User: How does this 72-residue minibinder sit on its target, a BMC domain-containing protein from the Terrabacteria group?

Starting design: NNPYAFLEFPPQIIPPFSKSSLRKYLKFLLAYDKLRQKAESGEISEKEAKRQDKEFKKMRKEMIEEFKKENQ

Target: MKPQQHALGMIETKGVAGLVAAADAAAKTADVRVTLYEKADAGLVTIYVLGEVAAVKASVDAGGEAARQVGQLLATHVIPRPDASLWNMLEKLMPPE

Structure prediction before any mutation:
């Protein structure tokens, strides 16, 4: 995957139920790669959505709505062309390939 | 301070790339969240929660290795 050419979507939820709903909906809605950042910091979890900007926007909208329906959506955000430093930070958090 | 901090996974990004693997991992997370709820409510002891936590973390490690194979 070439992250420099992709948008980055983020869906922040409180709790696992919201994370599951958002990740499932985002993955089903468009041609995107869904990854998860799990941190037990007060139950805050973040879903990262990777793909072309239109696909990412659609997936983040659907995932955010799913999380909102269970009452646990905290934030959504789409960065159409993330800076390389952001991709470098995310890569350090991923398991080695 | 959270006395149930041991009911958590180390910070990392999990790349569940296939839709079936994603669904499998999401079901696993729901089951793990149920363990946390039982421990925090006192339905199970801290000792039993630690025992089950070890089983869940072993399963998580195995699932992540399986997902890595799918992404080669």
């Amino acid at each position: 995957m070439k992250p420099q050419q992709h948008a980055l979507g983020m869906i922040e939820t409180k709790g696992v139920a919201g994370l599951v709903a958002a990740a499932d909906a985002a993955a089903k809605t468009a041609d995107v790669r869904v990854t998860l950042y799990e941190k037990a910091d007060a139950g805050l979890v973040t879903i990262y959505v990777l793909g072309e900007v239109a696909a990412v926007k659609a997936s983040v909208d659907a995932g955010g709505e799913a999380a909102r329906q269970v009452g646990q959506l905290l934030a959504t955000h789409v960065i159409p062309r993330p800076d390389a430093s952001l991709w470098n930070m995310l890569e350090k958090l991923m398991p080695p390939e | 301070n959270n006395p149930y901090a041991f009911l958590e996974f180390p910070p990392q990004i999990i790349p569940p790339f296939s839709k079936s693997s994603l669904r499998k991992y999401l079901k696993f997370l729901l089951a793990y969240d149920k363990l946390r709820q039982k421990a925090e409510s006192g339905e199970i002891s801290e000792k039993e929660a630690k025992r089950q936590d070890k089983e869940f973390k072993k399963m998580r490690k195995e699932m992540i290795e399986e997902f890595k194979k799918e992404n080669q």

Expert: It has no reliable predicted placement. Every structure and binding effect discussed here is computed, not measured.

User: The first round mutates the binder with P16S, L22E, L26I and R60D, at positions with no established contacts. What happens?

Expert: Predicted affinity falls, so the start remains the running best. This variant cannot be placed confidently either, leaving no contacts to explain the drop.

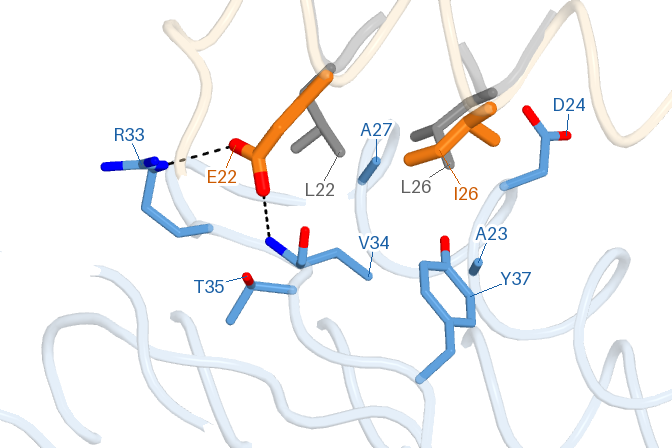
L26I and L22E near target A23, D24 and V34, with the old binder laid onto the new pose, old side chains gray, new ones orange and target residues blue. Only one of the repeated predictions is pictured each time, with dashes for its possible hydrogen bonds; the discussion ignores those that don't recur across predictions.

User: What about Q12A in the binder's strand, P16F in the following loop and I64L in helix 2, again without known contacts?

Expert: The set is predicted to be advantageous and becomes the running best. A defined pose appears: binder A12 and F16 form backbone hydrogen bonds with target E38 and V34, and F16 rests against target L36. L64 makes no lasting contact. Replacing proline frees a backbone NH, which may help the binder pair with the target's strand, though no mutation is tested alone.

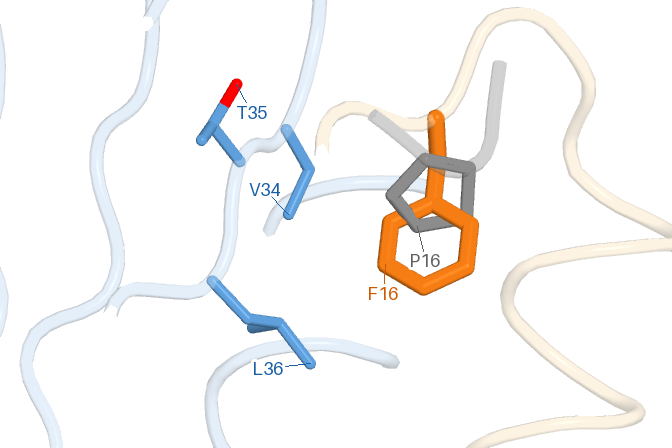
P16F beside target V34, T35 and L36.

User: Next come I14D, F16Y, R23I and D33R. Binder I14 pairs with the backbone of target L36, F16 holds target V34 and L36, D33 touches target V16, and R23 has no steady partner.

Expert: Predicted affinity falls sharply, and the pose becomes uncertain. Aspartate is a poor strand former, so I14D may disrupt the pairing, but the other mutations could contribute.

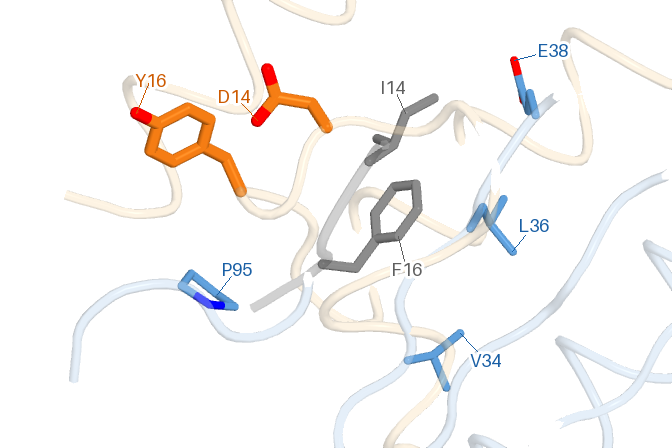
F16Y and I14D near target V34, L36 and E38, with the variant laid onto the earlier pose.

User: And F17L, K19E and D33S? F17 lies against target R33 and P95, K19 hydrogen-bonds to the backbone of target A27, and D33 meets target V16.

Expert: They are predicted to be severely damaging, with no dependable pose. One plausible cause is that glutamate cannot donate lysine's hydrogen bond to a backbone carbonyl.

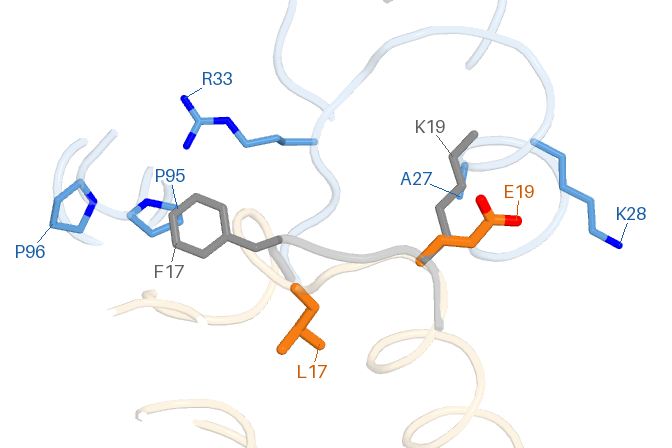
F17L and K19E near target A27, R33 and P95, with the variant superposed on the earlier pose.

User: How about I13Q, I14Y, L29I and D33L? I13 contacts target Y37 and K92, I14 pairs with target L36, and L29 and D33 touch target L19 and V16, respectively.

Expert: A large fall in affinity is predicted, and the placement is lost. Removing both strand isoleucines may cost strand stability and nonpolar contact, although the helix changes too.

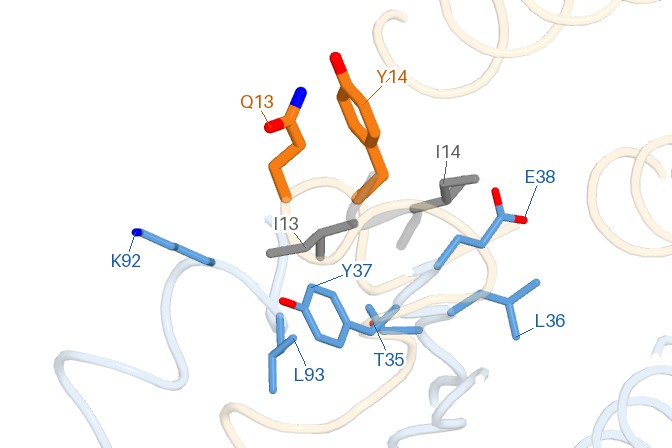
I13Q and I14Y near target L36, Y37 and K92, with the variant laid onto the earlier pose.

User: What of R23I, L30Y and R60I? R23 has no regular contact, L30 sits on target V20, and R60 forms a salt bridge with target E38.

Expert: Predicted affinity drops steeply, leaving no clear pose. Isoleucine cannot keep the salt bridge, and tyrosine may be too bulky beside target V20.

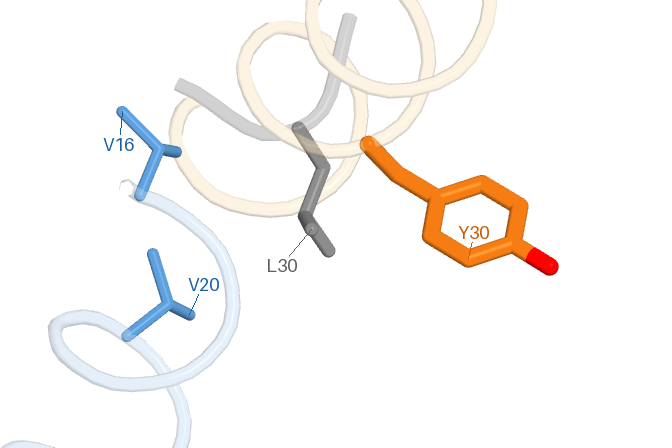
L30Y with target V16 and V20.

User: Then F9Q, I14Y and P15V? F9 grazes target E38, K39 and A40, I14 pairs with target L36, and P15 touches target P95.

Expert: These are predicted to be very damaging, and no convincing pose remains. I14Y recurs, suggesting that tyrosine suits this strand position poorly, but it has company both times.

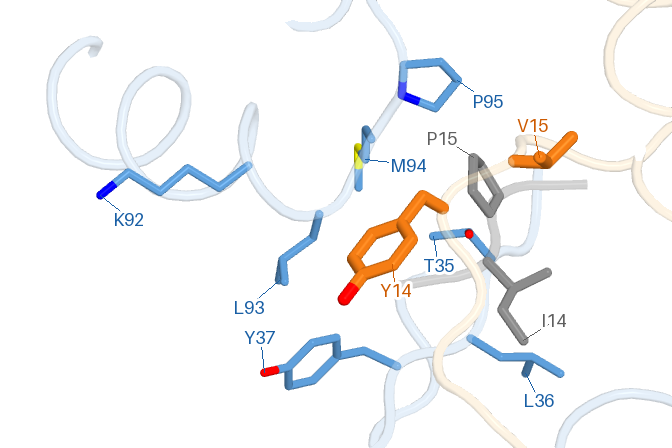
I14Y and P15V near target L36, Y37 and P95.

User: What do A12V and I14V do? The old residues make backbone hydrogen bonds with target E38 and L36.

Expert: Predicted affinity falls, and the placement is doubtful. Valine generally favors strands, so side-chain fit may matter here: position 12 gains bulk while position 14 loses some.

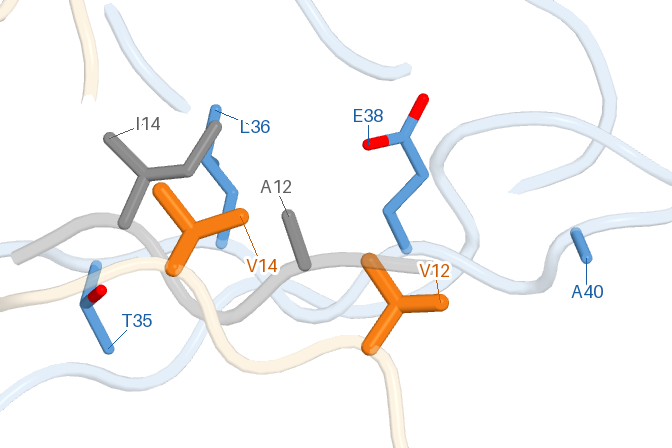
I14V and A12V near target L36, E38 and A40.

User: Consider F16N, D33E and R60E. F16 engages target V34 and L36, D33 touches target V16, and R60 pairs with target E38.

Expert: The combination is predicted to be highly damaging, with no trustworthy pose. Asparagine gives up the ring against target L36, and glutamate at 60 would probably repel target E38.

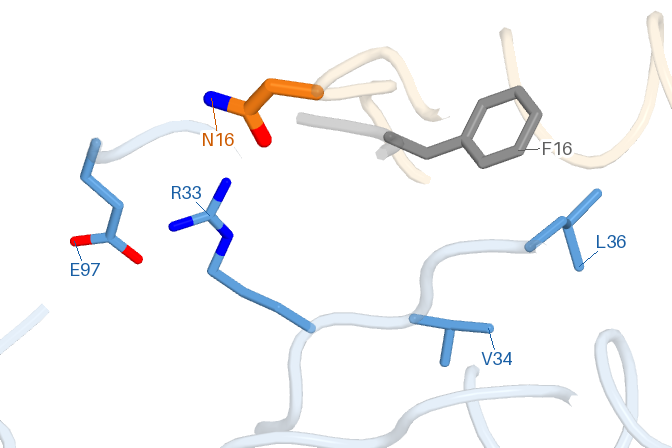
F16N near target R33, V34 and L36.

User: What about E46L and K47E, in helix 2, where neither original residue steadily touches the target?

Expert: Predicted affinity rises, and both mutations join the running best. The new residues also stay off the target, so contacts do not explain the gain.

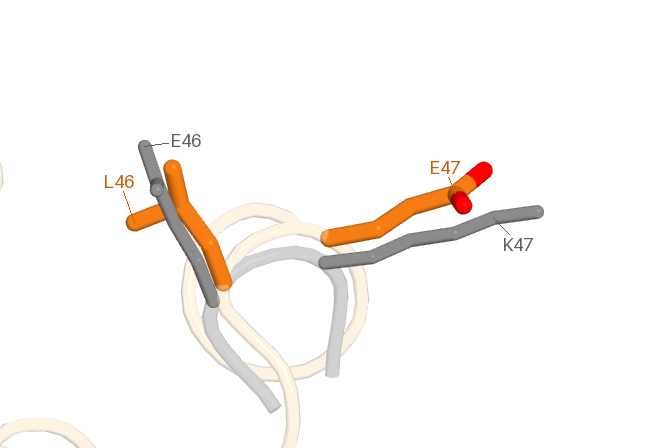
E46L and K47E, with no target residue close enough to draw.

User: Now N2S, F17P, D33E and K34E. F17 touches target R33 and D33 touches target V16, while N2 and K34 lack steady contacts.

Expert: This set is predicted to be strongly advantageous, and all of it carries into the running best. Binder E33 still meets target V16, while S2, P17 and E34 make no lasting contact. Binder K19 gains a hydrogen bond to the backbone of target A30. Proline may stiffen the loop and help position helix 1, though the credit cannot be divided. D33E evidently can belong to either a better or a worse design.

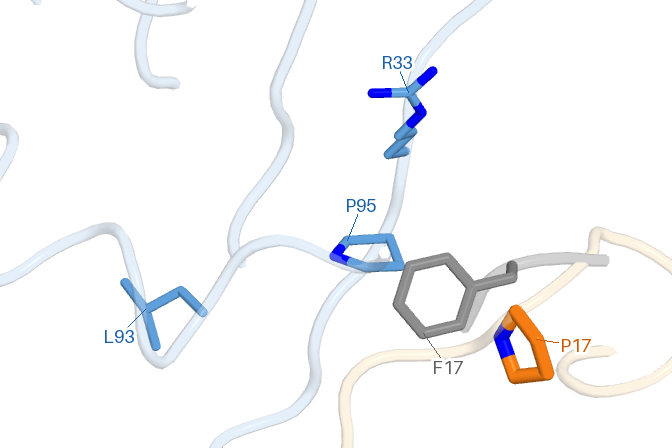
F17P near target R33, L93 and P95.

User: How do A12V and I13Y fare? A12 bonds to the backbone of target E38, and I13 lies against target Y37.

Expert: Predicted affinity falls a long way. Binder Y13 reaches target Y37, Y48, K92 and L93, and binder E8 picks up target A40, but V12 loses the backbone bond. Binder P11 leaves target K39 and A40, and P15 leaves target T35. Extra bulk seems to lift the strand out of place, consistent with the earlier A12V variant.

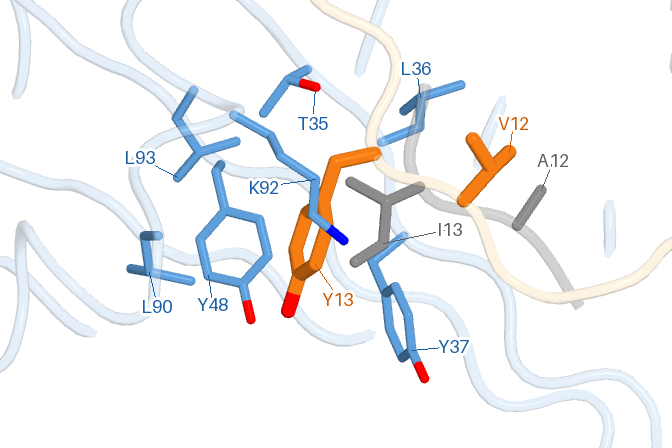
I13Y and A12V near target L36, Y37, Y48 and L93.

User: And F16V with E33L? F16 bonds to target V34 and covers target L36, while E33 rests on target V16.

Expert: The pair is predicted to be badly damaging. Binder V16 keeps both interactions, while L33 only brushes target V16 and A17. Binder I14 and L29 gain contacts with target E38 and V20. Valine may cover target L36 less fully, or helix 1 may shift, but the contacts explain little of so large a loss.

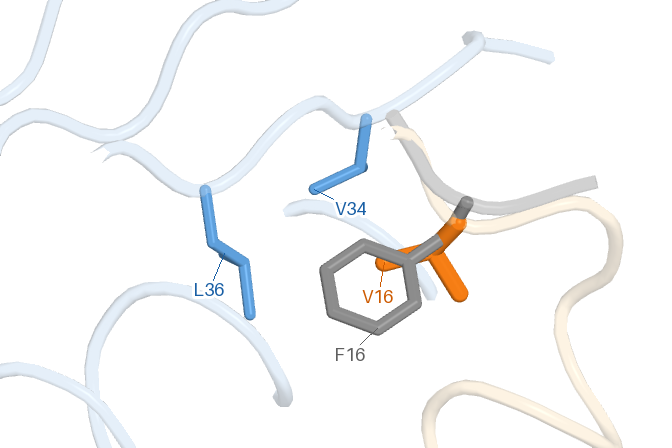
F16V beside target V34 and L36.

User: What about S20E and K68E, one in each helix, neither with a steady target partner?

Expert: Here predicted affinity falls. Neither glutamate engages the target, though binder I13 and F16 gain packing against target L93 and V34. The contacts offer no clear cause.

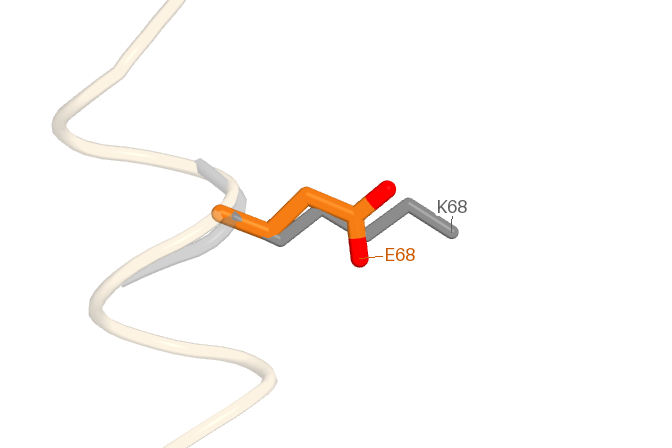
K68E, with no target residue within drawing range.

User: Next, I13V, P15H and K19L. I13 touches target Y37, P15 touches target T35, and K19 lies on target A27 and bonds to the backbones of target A27 and A30.

Expert: The predicted damage is large. Binder V13 adds target L93, and H15 hydrogen-bonds to target T35 and M94 while lying along target L93 to P96. But L19 loses lysine's bonds, P11 leaves target K39, and L22 leaves target V34. Binder R23 gains a salt bridge with target D24 but nears the like charge of target K28. Losing the lysine anchor may outweigh the additions.

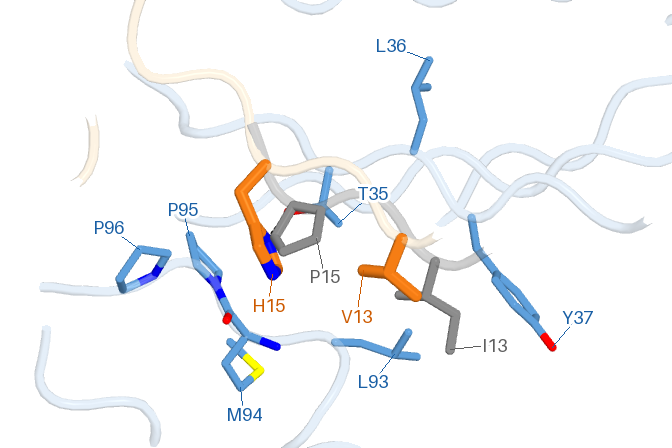
P15H and I13V near target T35, Y37, L93 and M94.

User: What happens with P11W, A12G and L26R? P11 contacts target K39 and A40, A12 pairs with target E38, and L26 nestles among target V20, A23 and D24.

Expert: Predicted affinity plunges, and the pose is unresolved. Arginine may fit the largely nonpolar patch poorly despite nearby target D24, and glycine may loosen the strand.

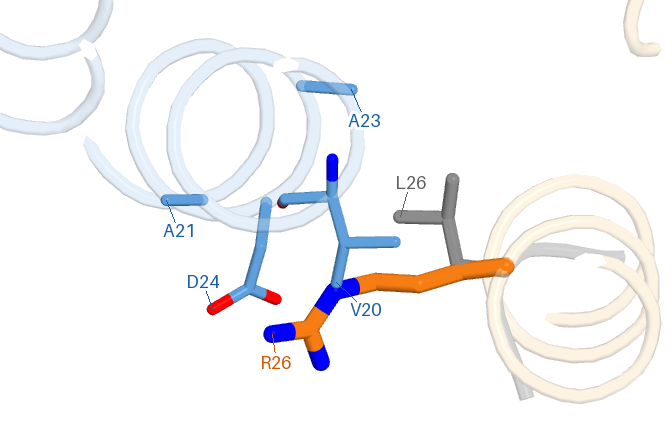
L26R near target V20, A23 and D24, with the variant laid onto the earlier pose.

User: And L22I with L29A? L22 sits against target A23 and V34, and L29 against target L19.

Expert: Together they are predicted to be heavily damaging, with no secure placement. Alanine probably falls short of target L19, and isoleucine branches closer to the backbone, which may spoil the helix's fit.

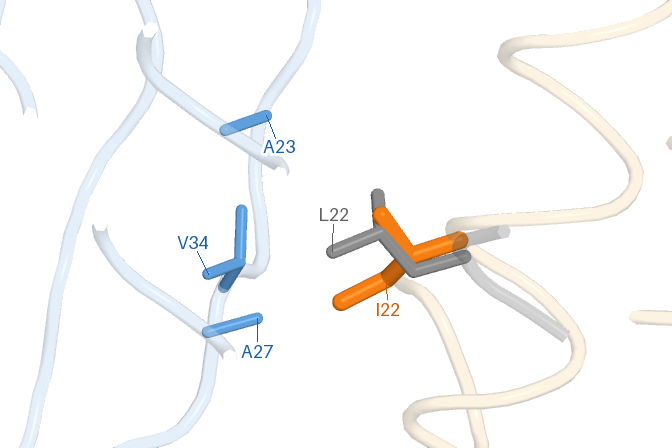
L22I near target A23, A27 and V34.

User: How about P15N, L26V, L29A and Q72W? P15 meets target T35, L26 meets target V20, A23 and D24, L29 meets target L19, and Q72 has no steady contact.

Expert: Again predicted affinity falls greatly, and no firm pose survives. Shortening both leucines plausibly strips away nonpolar packing, though the other mutations may share the blame.

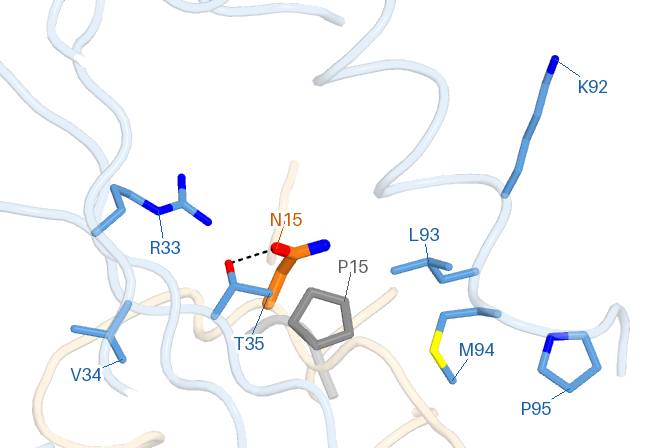
P15N near target T35, L93 and P95.

User: Which design is best overall, and what does this target want?

Expert: The best carries N2S, Q12A, P16F, F17P, D33E, K34E, E46L, K47E and I64L. It has a confidently modelled interface and far better predicted binding than the start.

Final design: NSPYAFLEFPPAIIPFPSKSSLRKYLKFLLAYEELRQKAESGEISLEEAKRQDKEFKKMRKEMLEEFKKENQ

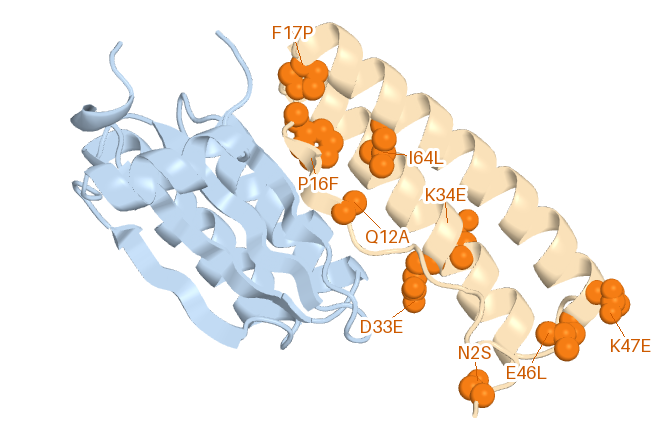
The final complex, with the target pale blue, the binder pale orange and side chains that differ from the start as orange spheres.

The predictions favor backbone pairing of binder A12, I14 and F16 with target E38, L36 and V34. They favor a small alanine at 12, isoleucines at 13 and 14, prolines at 11 and 15, and phenylalanine at 16 over target L36.

On helix 1, they favor leucines at 22, 26, 29 and 30 against the nonpolar face around target L19, V20 and A23, with E33 beside target V16. Binder K19 supplies hydrogen bonds to the backbones of target A27 and A30. Target E38 takes a hydrogen bond from binder Y25 and a salt bridge from R60, while binder N71 rests on target P95.

They disfavor crowding the strand, shortening or reshaping the leucines, and removing the positive side chains at 19 and 60, even when new contacts appear elsewhere. Every round combines mutations, so each single-position preference remains an inference.